A tryptophan, with its broad indole ring, sits on one helix of the target, an OsmC family protein from Micrococcales, and a pair of arginines lies about a turn further along. The binder is a helical miniprotein of 72 residues. All structures here are generated by a model, and all effects on binding are predicted from them rather than measured.

Target sequence: MADEQAGLSAARTGPRSYVARNARGGEVRVGSSQDEGAFTPGELLALALATCTLMSAEWPLSRRLGEDFAATATVTTRKDAQANRYVAAAVELALDTSGLTGTQREELSRVLERAAASACTVGRTLEAGLPHRMSIGHQPDAP

Starting binder: SRLEKLKRLYEEGIRLLKEVLRQGKAKEANVEFANSQGEGVFEAAVKNPKEIPNAIEMFEDMVEVLKRKLAQ

Structure prediction before any mutation:
Amino acid sequence: MADEQAGLSAARTGPRSYVARNARGGEVRVGSSQDEGAFTPGELLALALATCTLMSAEWPLSRRLGEDFAATATVTTRKDAQANRYVAAAVELALDTSGLTGTQREELSRVLERAAASACTVGRTLEAGLPHRMSIGHQPDAP
Amino acid sequence: SRLEKLKRLYEEGIRLLKEVLRQGKAKEANVEFANSQGEGVFEAAVKNPKEIPNAIEMFEDMVEVLKRKLAQ
């Protein structure tokens, strides 16, 4: 059964500049790479993957590193300029595993890979591809 | 408590996934997770049994964390 998510919008604030919002008071500025304080659409795609990867690993990490574990993710992408699309992305997790043995670190790595494969909606979506379409809305009072 | 209800939801999810492996009967389950991650993982595993061991492992990790929180 497929669910649709509503309440996501982006409103133009200037040339190639937008503010994106959700229904819960979330807000993100979107622009080009020259716009300070804004993310590009490609950066948002990459960061969605990075944060989804970390969030998919919340419980495995909490169990093994403690509830206050420190974590960051960096993400890099590779783009095929001719095709104008990303062809690869890599997420690197920086975790404090100083309390683990080498064997435990190797096991943690495998557990995290399985957790992301099972629970990372963004990663699973990117692997499968995502059909999408565009339409133009019409309002009765518009010319 | 909210934590106790959440733990019971993931425990029920584990039980049902084990039943799918044994009987193929997860279609009768009503598991309402507090977030879409748990629901998505559960639904995907029911539809693709190869994913069940990973889903159980993830739910067991969550239950263990919740047990620790409840013991505080």

Each trial alters the incumbent, the best design so far, and is compared with it. The first incumbent is the starting binder, which cannot be placed on the target with confidence.

Trial 1 makes V65→T in the binder's third helix, where the valine has no reliable contacts. The variant ranks lower. Threonine exchanges a methyl group for a hydroxyl, but with neither design reliably placed, contacts cannot explain the result.

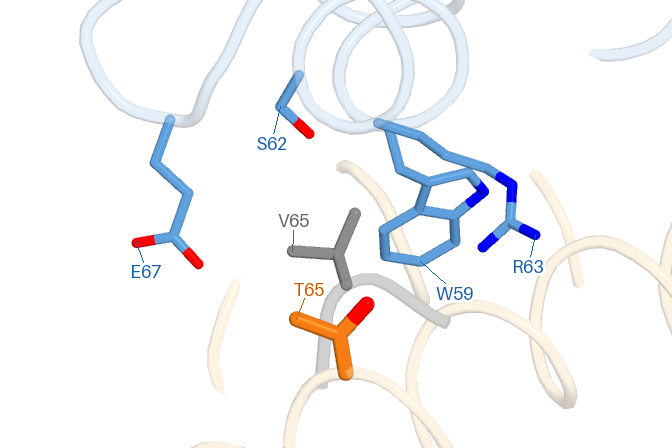
V65→T near target W59, S62, R63 and E67, with the old side chain gray, the new one orange and target residues blue. Each close-up shows one of several predicted models, with close polar atoms joined by dashes; a bond that most other predictions lack is treated as absent in the text.

Trial 2 combines D61→W, M62→Y and E64→W on the same helix, again with no known partners. The modelled interaction gets weaker. Three aromatic rings, added at the cost of two negative charges, leave the placement unresolved.

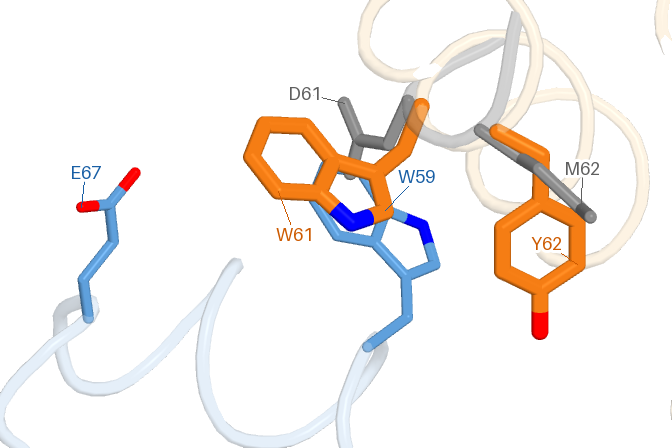
D61→W and M62→Y near target W59 and E67, with the old binder laid onto the new pose.

Trial 3 joins Q37→I in helix 2 with E51→L and D61→H in helix 3, replacing polar residues whose contacts are uncertain. The set is predicted to be harmful. This greasier, less acidic surface also finds no convincing fit.

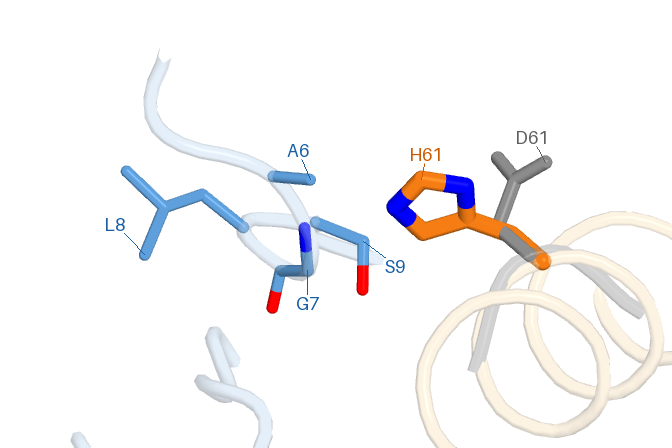
D61→H near target A6, G7, L8 and S9, with the old binder superposed on the new pose.

Trial 4 rearranges the charges of helix 3 through E51→K, R68→Y and K69→E, none of which has an established partner. The result is a predicted loss, with no trustworthy interface to show why.

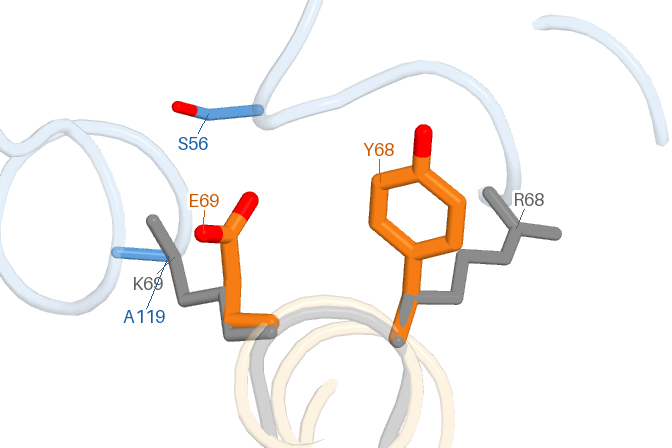
R68→Y and K69→E near target S56 and A119, with the old binder laid onto the new pose.

Trial 5 makes M62→W alone, trading a flexible methionine of unknown contacts for a rigid ring. This is expected to be a weaker binder, and its position on the target remains uncertain.

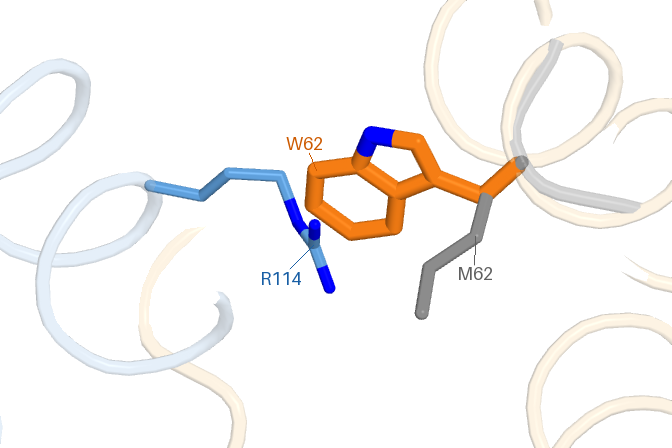
M62→W near target R114, with the old binder superposed on the new pose.

Trial 6 reverses a charge in helix 2 with E39→R, where the glutamate has no assignable partner. The variant ranks higher and becomes the incumbent. The binder now takes a definite position, with R39 forming a salt bridge to target D3. Offering that aspartate a positive charge in place of a negative one plausibly helps settle the orientation.

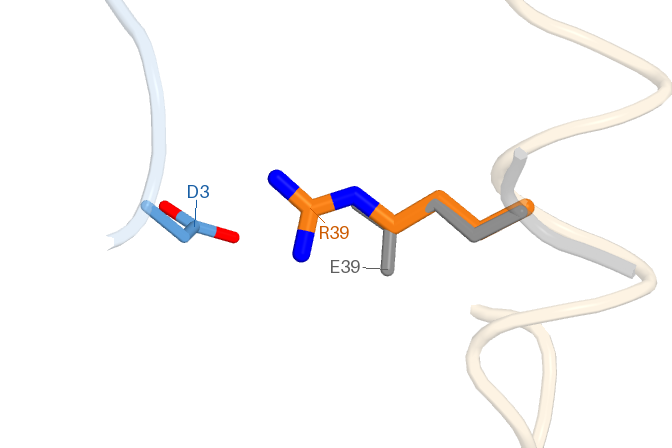
E39→R beside target D3.

Trial 7 makes A44→S in helix 2, where the alanine just grazes target R124. The substitution is predicted to be harmless but no improvement, so the incumbent stays. The serine hydrogen-bonds to R124, while binder M58 loses its packing against target A115, and the two effects may cancel.

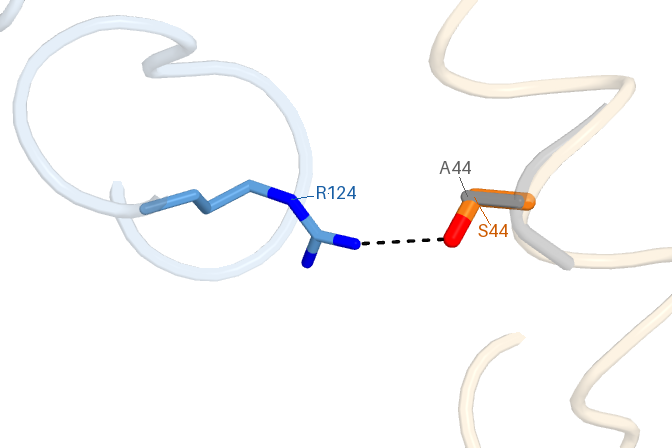
A44→S beside target R124.

Trial 8 introduces Q37→R, N54→Y and D61→V. Binder Q37 rests on target A119 and N54 on target R114, while D61 lies against target W59, P60 and R63 and forms salt bridges with R63 and R64. The modelled interaction gets far weaker, and the binder loses its defined position. Removing an acid from between two arginines is a likely cause, though the other substitutions may share the blame.

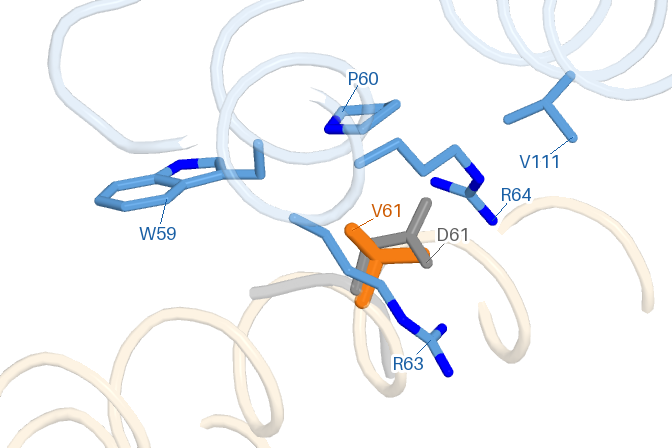
D61→V among target W59, P60, R63, R64 and V111, with the variant laid onto the earlier design's pose.

Trial 9 makes M58→Y in helix 3, where the methionine touches target A115 and A119. This is a predicted gain, and the tyrosine is carried forward. Y58 keeps both alanine contacts and also reaches target W59, while binder Q37 gains a hydrogen bond to the backbone of A119. Alanines leave room for a large neighbour, and the ring probably fills the space between them and the tryptophan better than methionine does.

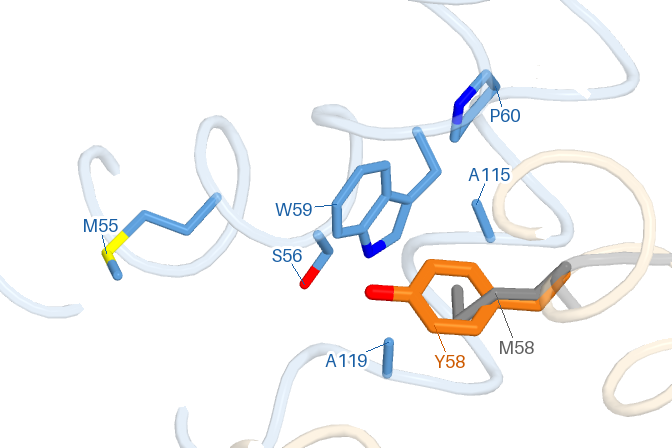
M58→Y among target M55, S56, W59, P60, A115 and A119.

Trial 10 combines A44→E, E57→I and V65→Y. Binder A44 lightly touches target R124, E57 lies on target V111 and pairs with R114, and V65 nestles against target W59, S62 and R63. The variant ranks far lower and can no longer be placed reliably. Isoleucine cannot keep the salt bridge, and tyrosine may be too large for the valine's niche, but neither effect is isolated.

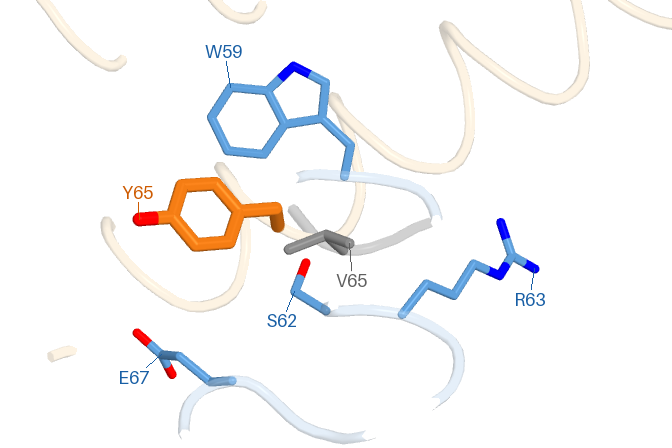
V65→Y near target W59, S62, R63 and E67.

Trial 11 changes one residue in each helix: K18→E, G38→A and N54→A. Neither K18 nor G38 has a persistent target contact, and N54 leans on target R114. The variant is expected to be a much stronger binder, and all three substitutions enter the incumbent.

E18 and A38 make no lasting contact either, and A54 only brushes target R114 and S118. The new packing appears elsewhere, as binder L17 and L66 meet target W59 and binder F33 meets target M55. Meanwhile Q37 loses its hydrogen bond to the target backbone, and binder R68 stops packing against target R63. Alanine favors a helix more than glycine or asparagine does, so steadier helices and less bulk at position 54 may let the hydrophobic face seat better. The credit belongs to the three together.

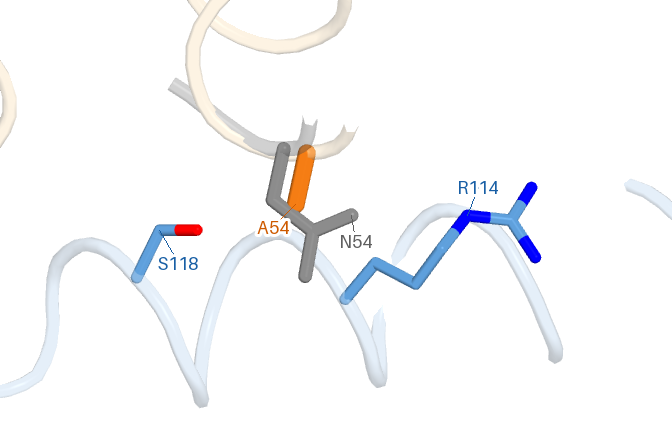
N54→A beside target R114 and S118.

Trial 12 makes P49→E in helix 3, at a proline with no regular contact with the target. The ranking is essentially unchanged, and the incumbent keeps its proline. The glutamate finds no partner either, which probably explains the indifference.

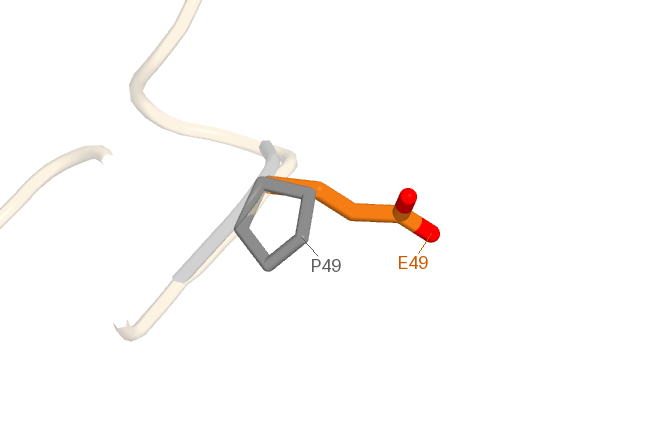
P49→E, with no target residue close enough to be drawn.

Trial 13 brings Q37→K, E51→Y and M62→Q. In the incumbent, Q37 touches target A119, E51 forms a salt bridge with target R124, and M62 lies against target W59. The predicted loss is large. K37 keeps the A119 contact and hydrogen-bonds to its backbone, but Y51 trades the salt bridge for packing on target A117. Q62 still touches W59, although binder Y58 loses a hydrogen bond that it makes to that tryptophan in the incumbent. The missing charge pair and a more polar setting for the indole could both contribute.

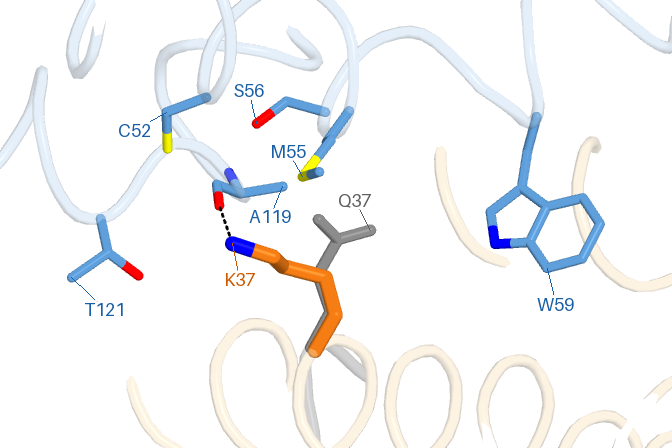
Q37→K among target C52, M55, S56, W59, A119 and T121.

Trial 14 makes V65→N, at the valine that sits against target W59, S62 and R63. It is predicted to be harmful. Yet the asparagine retains those neighbours and adds hydrogen bonds to the backbone of W59 and R63. Binder R68 also gains one to the backbone of target S62 and no longer sits close to the like charge of R63. Stripping water from an amide may cost more than these bonds repay. A preference for a small nonpolar residue here would also fit the threonine of trial 1 and the tyrosine of trial 10.

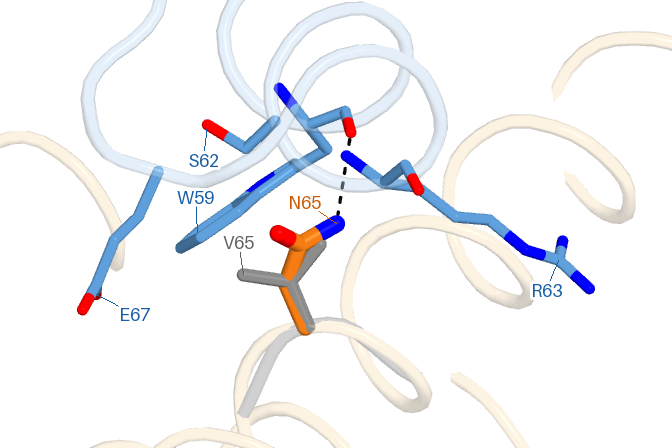
V65→N near target W59, S62, R63 and E67.

Trial 15 combines Q37→E, F42→Y and P53→D. Of the old residues, only Q37 consistently touches the target, at A119. The modelled interaction gets much weaker. E37 merely skims target S56 and A119, Y42 has no steady partner, and D53 just reaches target R114. Binder A54, E57 and Y58 gain contacts with target R114, R110 and A115 respectively, but L17 and L66 leave target W59, and F33 leaves target M55. The additions, even with a salt bridge among them, apparently cannot replace that hydrophobic packing.

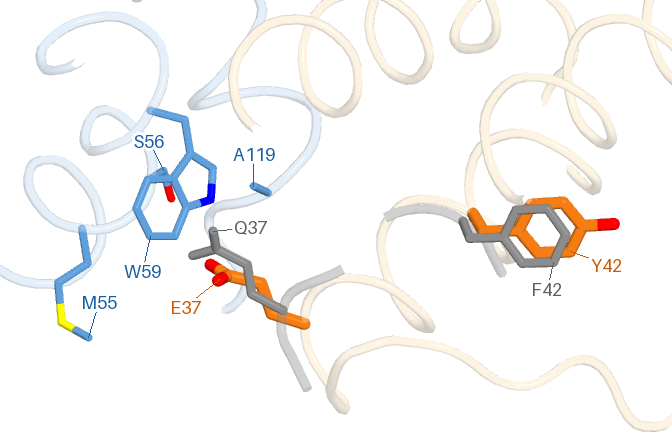
Q37→E and F42→Y near target M55, S56, W59 and A119.

Trial 16 makes F33→E, E57→A and E64→L. Binder F33 covers target M55, E57 touches target V111 and pairs with R114, and E64 rests against target R63. This design ranks lower. L64 preserves its contact, and binder A57 and A54 lie against R114, but the salt bridge and the V111 contact are gone, and E33 hardly reaches M55. Either the lost ring or the lost charge pair could account for the decline.

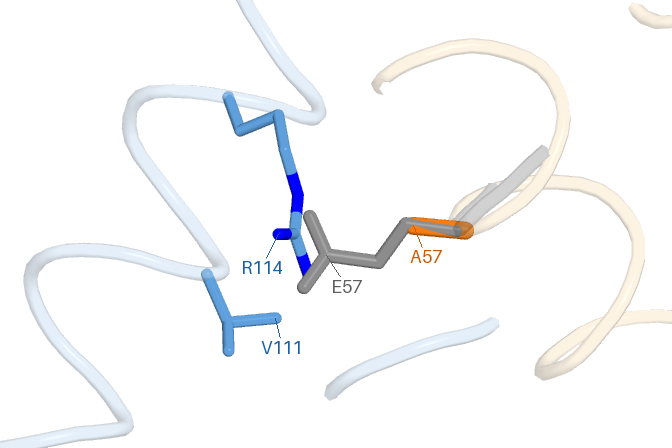
E57→A beside target V111 and R114.

Trial 17 makes A55→Q in the binder's third helix, where the alanine has only a glancing contact with target S118. The variant is expected to be a far weaker binder, and it has no dependable placement. The likely reason is that a methyl group fits here while a longer polar chain crowds the target or the binder's own helices.

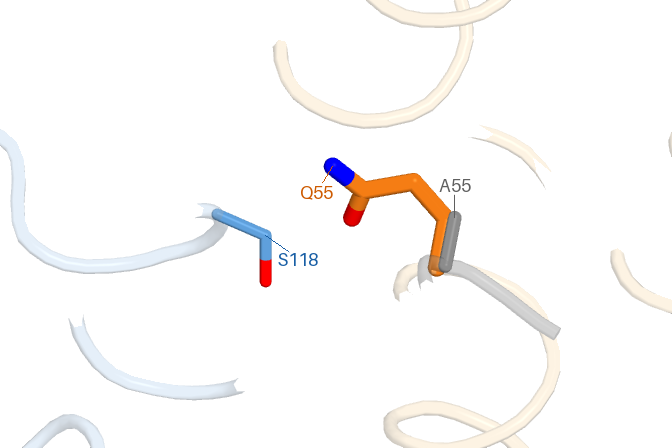
A55→Q beside target S118.

The best design overall is the one from trial 11, carrying K18→E, G38→A, E39→R, N54→A and M58→Y. It ranks far higher than the start, and its interface is predicted with confidence.

Final binder: SRLEKLKRLYEEGIRLLEEVLRQGKAKEANVEFANSQARGVFEAAVKNPKEIPAAIEYFEDMVEVLKRKLAQ

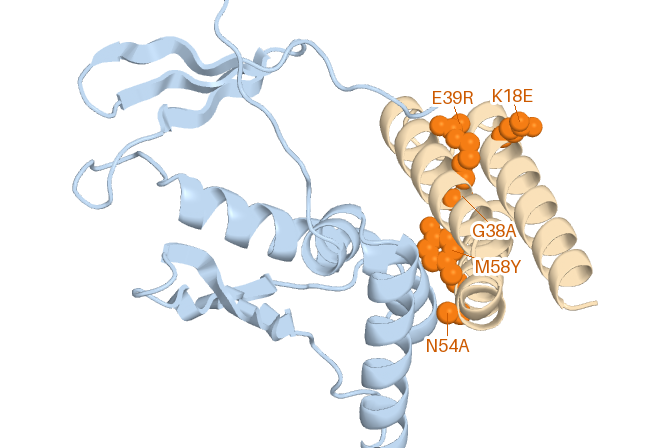
The final complex, with the target pale blue, the binder pale orange and the side chains that differ from the start as orange spheres.

The predictions favor a binder that surrounds target W59 with largely nonpolar side chains, supplied here by L17, Y58, M62, V65 and L66. Single substitutions support tyrosine at position 58 and a compact hydrophobic residue at 65. Binder F33 extends this patch over target M55, while Q37 and V41 cover target A119. Small residues appear to suit positions 54 and 55, beside target S118.

Around that centre, the modelled interface pairs opposite charges: binder D61 with target R63 and R64, E57 with target R114, E51 with target R124, and K69 with target E67. These binder residues are only ever replaced alongside others, so their individual worth is uncertain. Arginine is favored over glutamate at binder position 39, although its bridge to target D3 is not among the final design's main contacts.

The predictions argue against removing the acids that face the target's arginines, adding bulk at binder position 55, and putting polar side chains in place of the hydrophobic ones around target W59 and M55, even when the exchange brings extra hydrogen bonds.